An arginine on a helix of bacterial uroporphyrinogen-III C-methyltransferase marks this binding site, its long, charged side chain set among lysines and leucines. Beside the helix runs a strand that leads into a loop. Our starting design against this surface is a 93-residue minibinder.

Target: MRNGFVSLVGAGPGDADHLTLGALKALQSAQAVLYDALVSEDIIALAPTKCVKICVGKRGDRLSVPQDKTNALMVRLAKKGLHVVRLKGGDPSVFGRVEEERDYLEAHHIAHKTLPGVTAASAAAAQFSFPLTHRGEARSVTFLTGRTKDGSIDL

Starting binder: GVTSDARRYDFGPIATFVVQNIRVPADATHADVRAVVERLARAAKAEGERDVIFVVRTEDERNHKYAYLDGDELTFLLSDDRGDEDFTITLPQ

Computed backbone of the complex, before any changes:
């Protein structure tokens, strides 16, 4: 195998019990894990002991997180033939943050896939026994960023 | 001061990597970080390492910077949203 492979993986909202089986399998087969600072240590510990583990986020920092540094590291590791897991909190596809990473990997001809994660909203609804929708009362859920007033997005 | 530790990861025929974890003072400048990384990269290259990732953290844990050595080329990933550019230099044999 000449080039490796990147899995863009949702870690869920914090609790390792919220990992999907797919996320767990990817993590346990990883040769390198690049993770956001907010991903819990319990989840990182599920990766093999000999796996390269690099935190690509910042803590307590008022500066923006440099996404292009994460992209460069992912491609560097994958081009050397490693199976790389890019571990993100929640679900990678919510709010579209994963698309920049996919575009970069495609531009560098790195095979990749995206594995879903439990969103914070879903976990909170389960924890507090509160539905996000209710037949006959609430028929949609809208995911919004904190920046703008906008139209609704149905699921 | 500056401290560092290195861990070697051997993936058999696929690759061998060294990850160097570097701690610098909270007031270290980008120039300080460049100097430390370059010094450690030259030392690693002299020992025959060709694939090295540098992870640089300040003592207050507020800043993370990265660099990597690929053979003879050292790439600095030090830029932030306030300025500075990433760049690559070639280290002589």
């Amino acid at each position: 195998m000449r080039n490796g492979f990147v899995s863009l993986v949702g870690a869920g909202p914090g609790d390792a019990d919220h990992l999907t089986l797919g996320a767990l399998k990817a993590l346990q087969s990883a040769q390198a894990v690049l993770y956001d600072a907010l991903v819990s240590e319990d989840i990182i510990a599920l990766a093999p002991t000999k796996c390269v583990k690099i935190c690509v986020g910042k803590r307590g920092d008022r500066l923006s997180v440099p996404q292009d540094k994460t992209n460069a590291l992912m491609v560097r590791l994958a081009k050397k033939g490693l199976h790389v897991v890019r571990l993100k909190g929640g679900d990678p596809s919510v709010f579209g943050r994963v698309e920049e990473e996919r575009d970069y990997l495609e531009a560098h001809h790195i095979a990749h896939k995206t594995l879903p994660g439990v969103t914070a909203a879903s976990a909170a609804a389960a924890q507090f026994s509160f539905p996000l929708t209710h037949r006959g009362e609430a028929r949609s859920v809208t995911f919004l960023t904190g920046r703008t007033k906008d139209g609704s997005i149905d699921l | 001061g500056v401290t560092s530790d290195a861990r070697r990861y051997d993936f058999g025929p696929i690759a061998t990597f060294v990850v160097q974890n570097i701690r610098v003072p909270a007031d270290a400048t980008h120039a300080d970080v460049r100097a430390v990384v370059e010094r450690l990269a030259r030392a690693a290259k002299a020992e025959g390492e060709r694939d090295v990732i540098f992870v640089v953290r300040t003592e207050d844990e507020r800043n993370h910077k990265y660099a990597y050595l690929d053979g003879d080329e050292l790439t600095f990933l030090l830029s932030d949203d306030r300025g500075d550019e990433d760049f690559t230099i070639t280290l002589p044999q």

Every structure and effect described here comes from computation, with nothing measured in the lab. Each variant is built on the best design so far, called the baseline, and compared with it.

## Variant 1: D51W+R82I

With D51W+R82I installed, the binder is predicted to be inferior. Binder D51 forms salt bridges with target R76 and K80, whereas tryptophan only rests against K80. Lost charge pairing is a plausible cause, though position 82, which makes no stable contact, changes too.

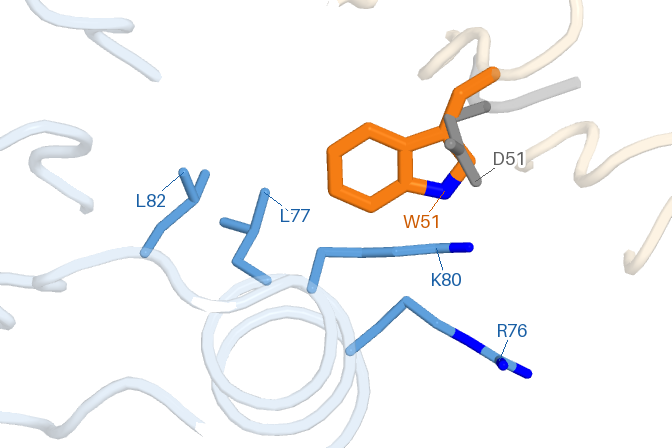
D51W near target R76 and K80, with the old side chain gray, the new one orange and target residues blue. These views use one predicted model apiece and draw its polar contacts as dashes; a bond that most other predictions lack is treated as absent in the text.

## Variant 2: F11N+R82M

The F11N+R82M variant, modelled with the target, seems a weaker binder. Binder F11 reaches from a loop to target Q31, V52 and L82, a largely greasy patch that probably suits polar asparagine poorly. The variant cannot be placed reliably, so its contacts are unknown.

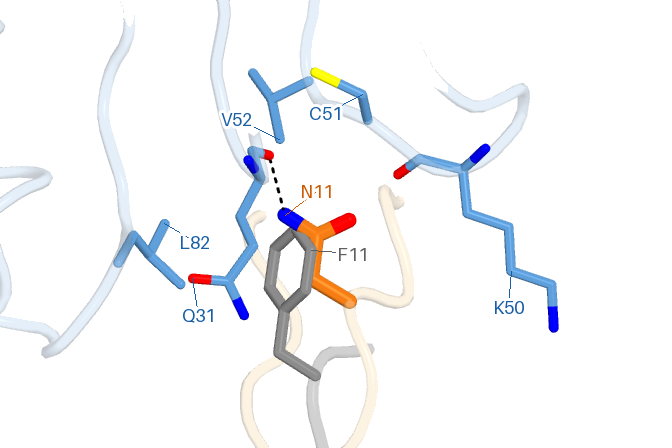
F11N beside target Q31, V52 and L82.

## Variant 3: Y9V+L77Y

Placed in the baseline, Y9V+L77Y shifts predicted binding unfavorably. Binder Y9 lies across target K50, C51 and V52, contacts the shorter valine loses. Tyrosine at binder position 77 keeps target K69 but drops A72. The whole binder also shifts, and either edit could be responsible.

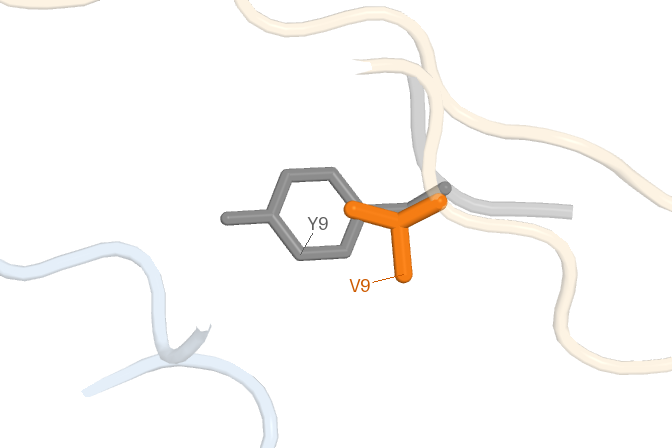
Y9V, with the old binder laid onto the new pose.

## Variant 4: Y9D+D81V

For Y9D+D81V, the prediction is a binder far looser than the baseline. No dependable pose emerges. Aspartate removes the ring that covered target K50 through V52, and valine's side chain cannot reproduce binder D81's hydrogen bond to target S64, so both may contribute.

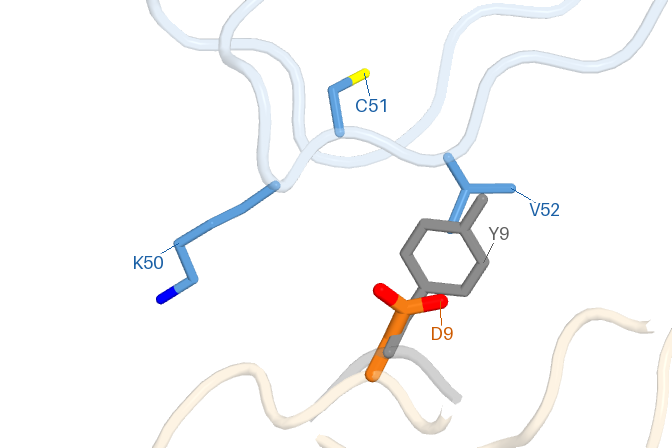
Y9D against target K50, C51 and V52.

## Variant 5: D70P+D81F

With D70P+D81F, the binder is expected to prove far inferior. Binder D70 pairs with target R76 and K80, and proline removes that charge while possibly distorting its strand. Phenylalanine also replaces the hydrogen-bond partner of target S64. The resulting complex is too uncertain to inspect.

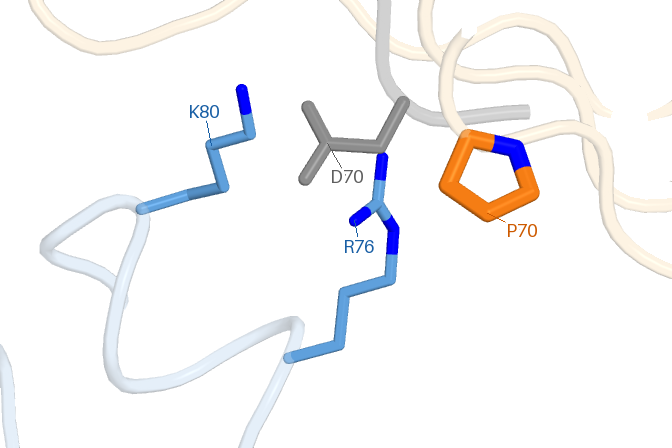
D70P facing target R76 and K80.

## Variant 6: D51L+D70E

Modelled in complex, D51L+D70E appears a much weaker binder. Both original aspartates pair with target R76 and K80. Leucine deletes one charge and glutamate moves the other outward, which may spoil that arrangement, although there is no trustworthy pose to check.

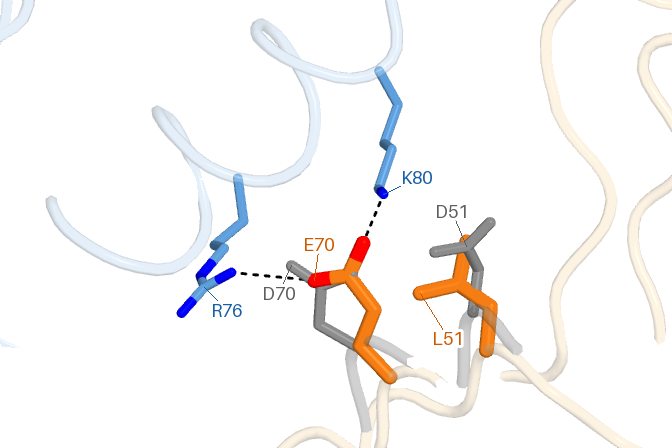
D51L and D70E near target R76 and K80.

## Variant 7: T16I+L78F

T16I+L78F moves predicted binding in a favorable direction. Binder T16 has no lasting contact, but isoleucine leans on target K80, plausibly using the hydrocarbon part of the lysine. Nearby, binder I14 gains target M1, K80 and L82, while binder F17 loses target L77 and K80.

Binder position 78 goes from grazing target K69 to no stable contact, but its role cannot be separated. Both edits enter the baseline.

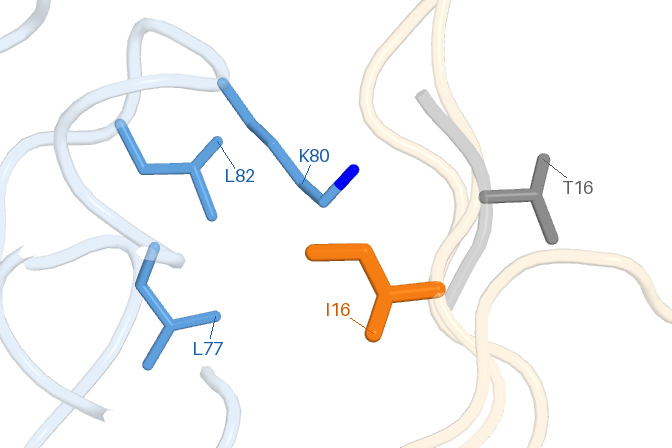
T16I near target L77, K80 and L82, with the old binder laid onto the new pose.

## Variant 8: I14W+L69W

I14W+L69W is computed to bind far more loosely than the baseline. Binder I14 sits against target M1, K80 and L82, and binder L69 makes a backbone hydrogen bond to target R76. Tryptophan may be too bulky at either position, but no reliable pose shows this.

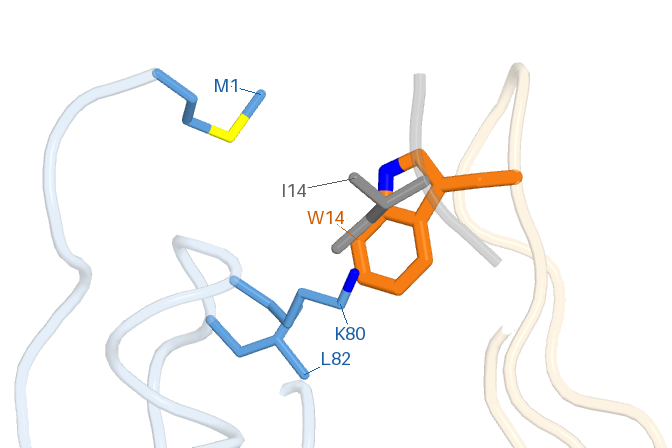
I14W among target M1, K80 and L82.

## Variant 9: L77R+D84S

With L77R+D84S installed, the binder is predicted to be superior. Arginine at binder position 77 touches target K69, as leucine did, and position 84 has no consistent contact before or after. The contacts do not explain the gain. Both edits are carried forward.

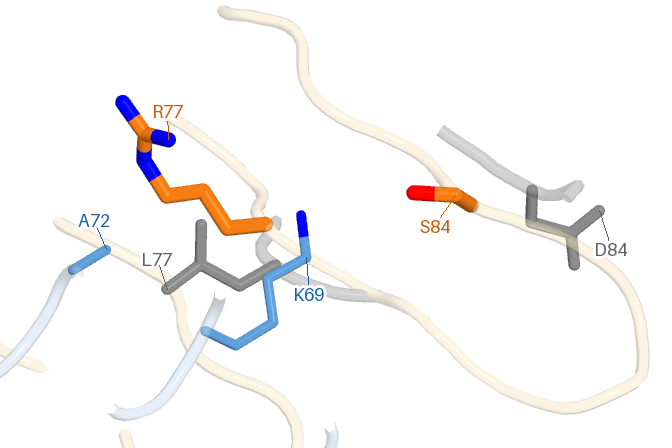
L77R and D84S with target K69 and A72.

## Variant 10: Y9Q+I53W

The modelled Y9Q+I53W variant seems a far weaker binder. Binder Y9 covers target C51 and V52, while binder I53 nestles against L73 and L77 on the target helix. Glutamine may weaken the first contact and tryptophan crowd the second, though the binder's placement is unresolved.

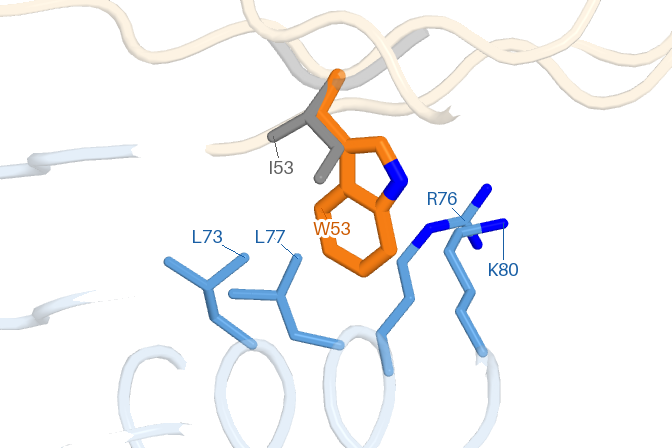
I53W near target L73 and L77, with the variant laid onto the earlier design's pose.

## Variant 11: I16L+E61D

I16L+E61D leaves predicted binding about where it was. Leucine keeps target K80 and L82 and adds L77. In a binder loop, aspartate turns simple contact with target R59 into a salt bridge and a hydrogen bond between backbones. These additions bring no clear benefit, and the baseline stays.

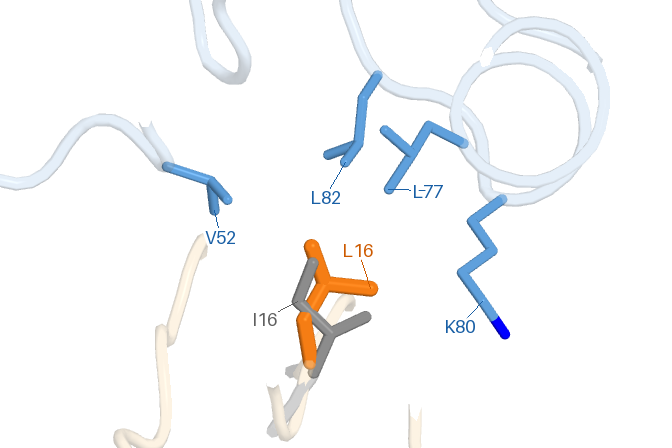
I16L beside target L77, K80 and L82.

## Variant 12: E61F+H64P

For E61F+H64P, the expected result is much looser binding. Binder E61 rests on target R59, and binder H64 only brushes target C55 and G57. Proline could disrupt its strand, and phenylalanine may fit the charged target loop poorly. Without a credible pose, both ideas remain conjecture.

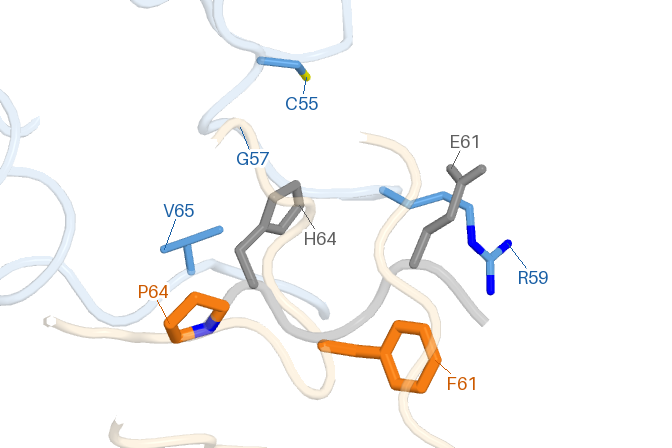
E61F and H64P near target C55, G57 and R59, with the variant laid onto the earlier design's pose.

## Variant 13: E61D+H64L

With E61D+H64L, the binder is expected to prove superior. Where histidine skimmed the surface, leucine settles against target V56 and K58, while binder D61 just grazes target K58 and R59. Elsewhere, binder V18 meets target I54, and binder R57 and Y66 gain hydrogen bonds to the target's C55 backbone and T70, respectively.

Better hydrophobic packing is a reasonable interpretation, but no variant isolates either edit. Both join the baseline.

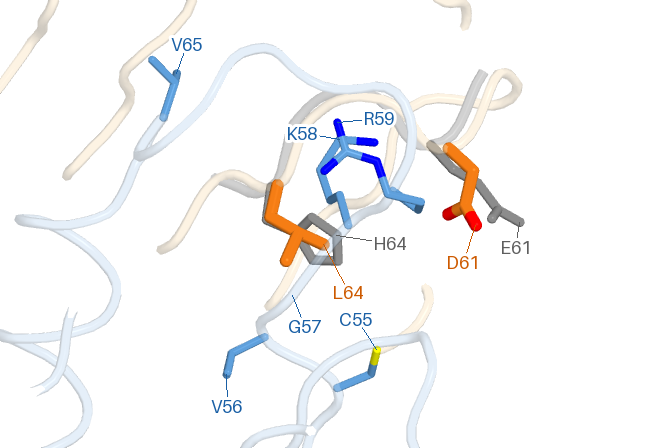
E61D and H64L along target V56, K58 and R59.

## Variant 14: I14V+S79E

Modelled with the target, I14V+S79E seems about equal to the baseline. The smaller valine keeps target K80 but loses L82. Glutamate retains serine's contact with target K69 and adds P66, yet approaches the target's negative D68. Gains and costs may cancel, and neither edit is kept.

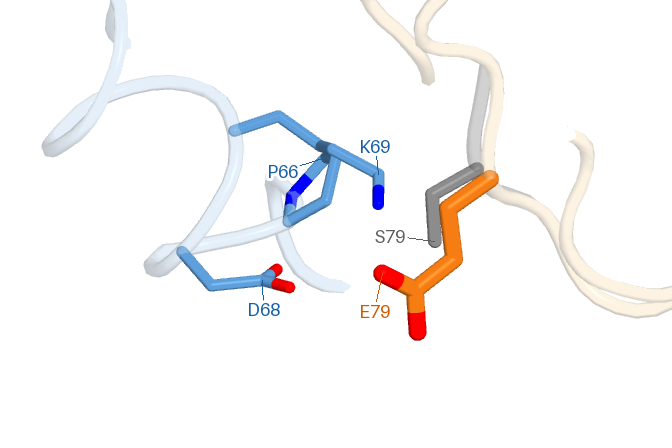
S79E near target P66, D68 and K69.

## Variant 15: R7K+S79E

Placed in the baseline, R7K+S79E hardly changes predicted binding. Lysine loses the hydrogen bond from binder R7 to the target's T49 backbone. Glutamate again reaches target P66 and K69, close to the like charge of D68. The baseline stands.

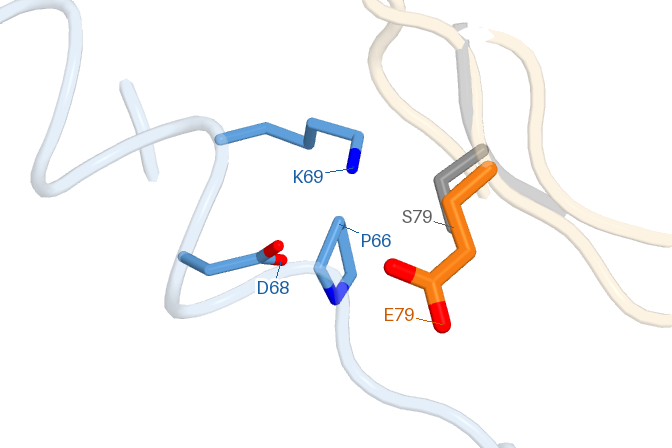
S79E alongside target P66, D68 and K69.

## Variant 16: L64I+S79E

L64I+S79E is computed to bind roughly on par with the baseline. Isoleucine holds target V56 and trades K58 for G57, suggesting that either aliphatic side chain fits. Glutamate touches target P66 and K69, this time without the close like charge, yet the pair is not adopted.

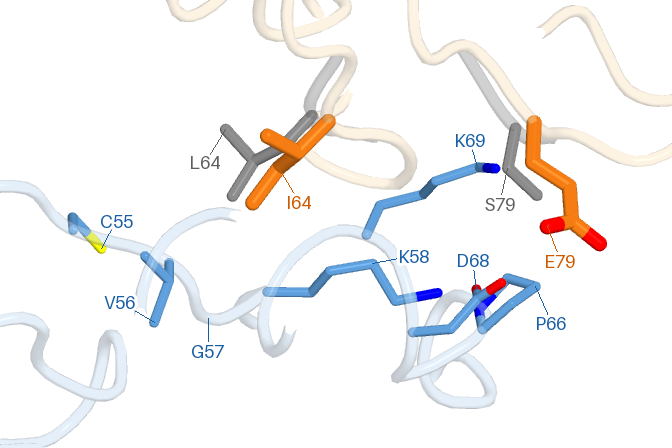
L64I and S79E with target V56, G57, P66 and K69.

## Variant 17: R7Q+I14F

With R7Q+I14F installed, the binder is predicted to be about equivalent. Glutamine gives up the hydrogen bond to target T49, again suggesting it is dispensable, and phenylalanine preserves isoleucine's contacts with target K80 and L82. The baseline is unchanged.

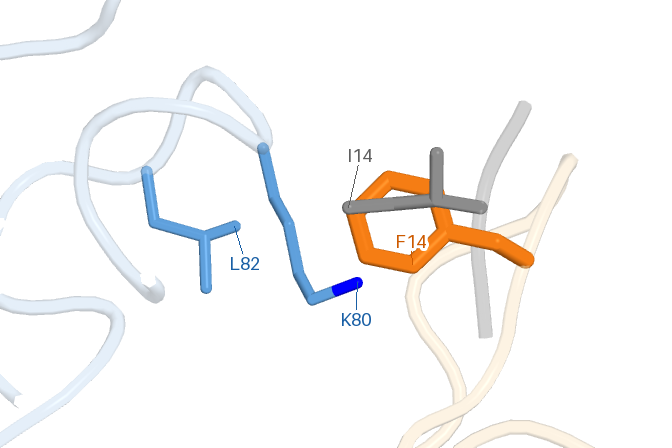
I14F against target K80 and L82.

## What the target wants

The best design is variant 13, carrying T16I+E61D+H64L+L77R+L78F+D84S. It is predicted to bind far better than the start, with a confidently modelled interface.

Final binder: GVTSDARRYDFGPIAIFVVQNIRVPADATHADVRAVVERLARAAKAEGERDVIFVVRTEDDRNLKYAYLDGDELTFRFSDDRGSEDFTITLPQ

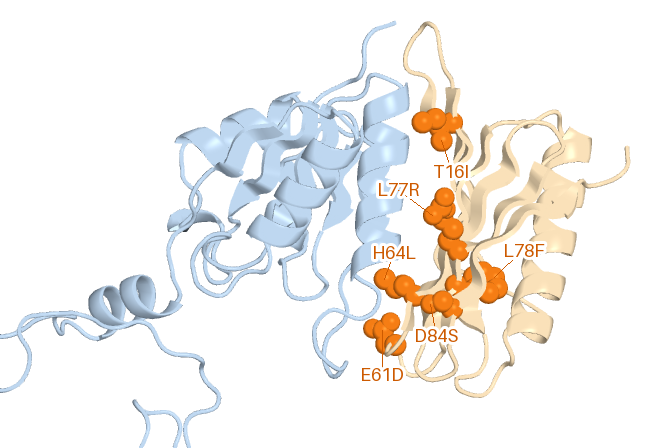
The final complex, with the target pale blue, the binder pale orange and side chains that differ from the start as orange spheres.

The predictions favor a binder sheet that combines hydrophobic packing with well-placed negative charge. Aspartates at binder positions 51 and 70 meet target R76, with D51 also pairing with target K80. Binder I53, Y66 and Y68 cover the target helix, while the aromatic binder residues Y9 and F11 lie around target V52.

Medium-sized aliphatic side chains, isoleucine or leucine, appear to suit binder position 16 beside target K80 and binder position 64 beside target V56. Binder positions 7 and 79 look more permissive, and position 14 accepts valine or phenylalanine.

Because edits come in pairs, the cautions are provisional. The predictions favor keeping the rings at binder positions 9 and 11 and the aspartates at 51 and 70, and avoiding proline at strand positions 64 and 70 and tryptophan at 14, 51, 53 and 69.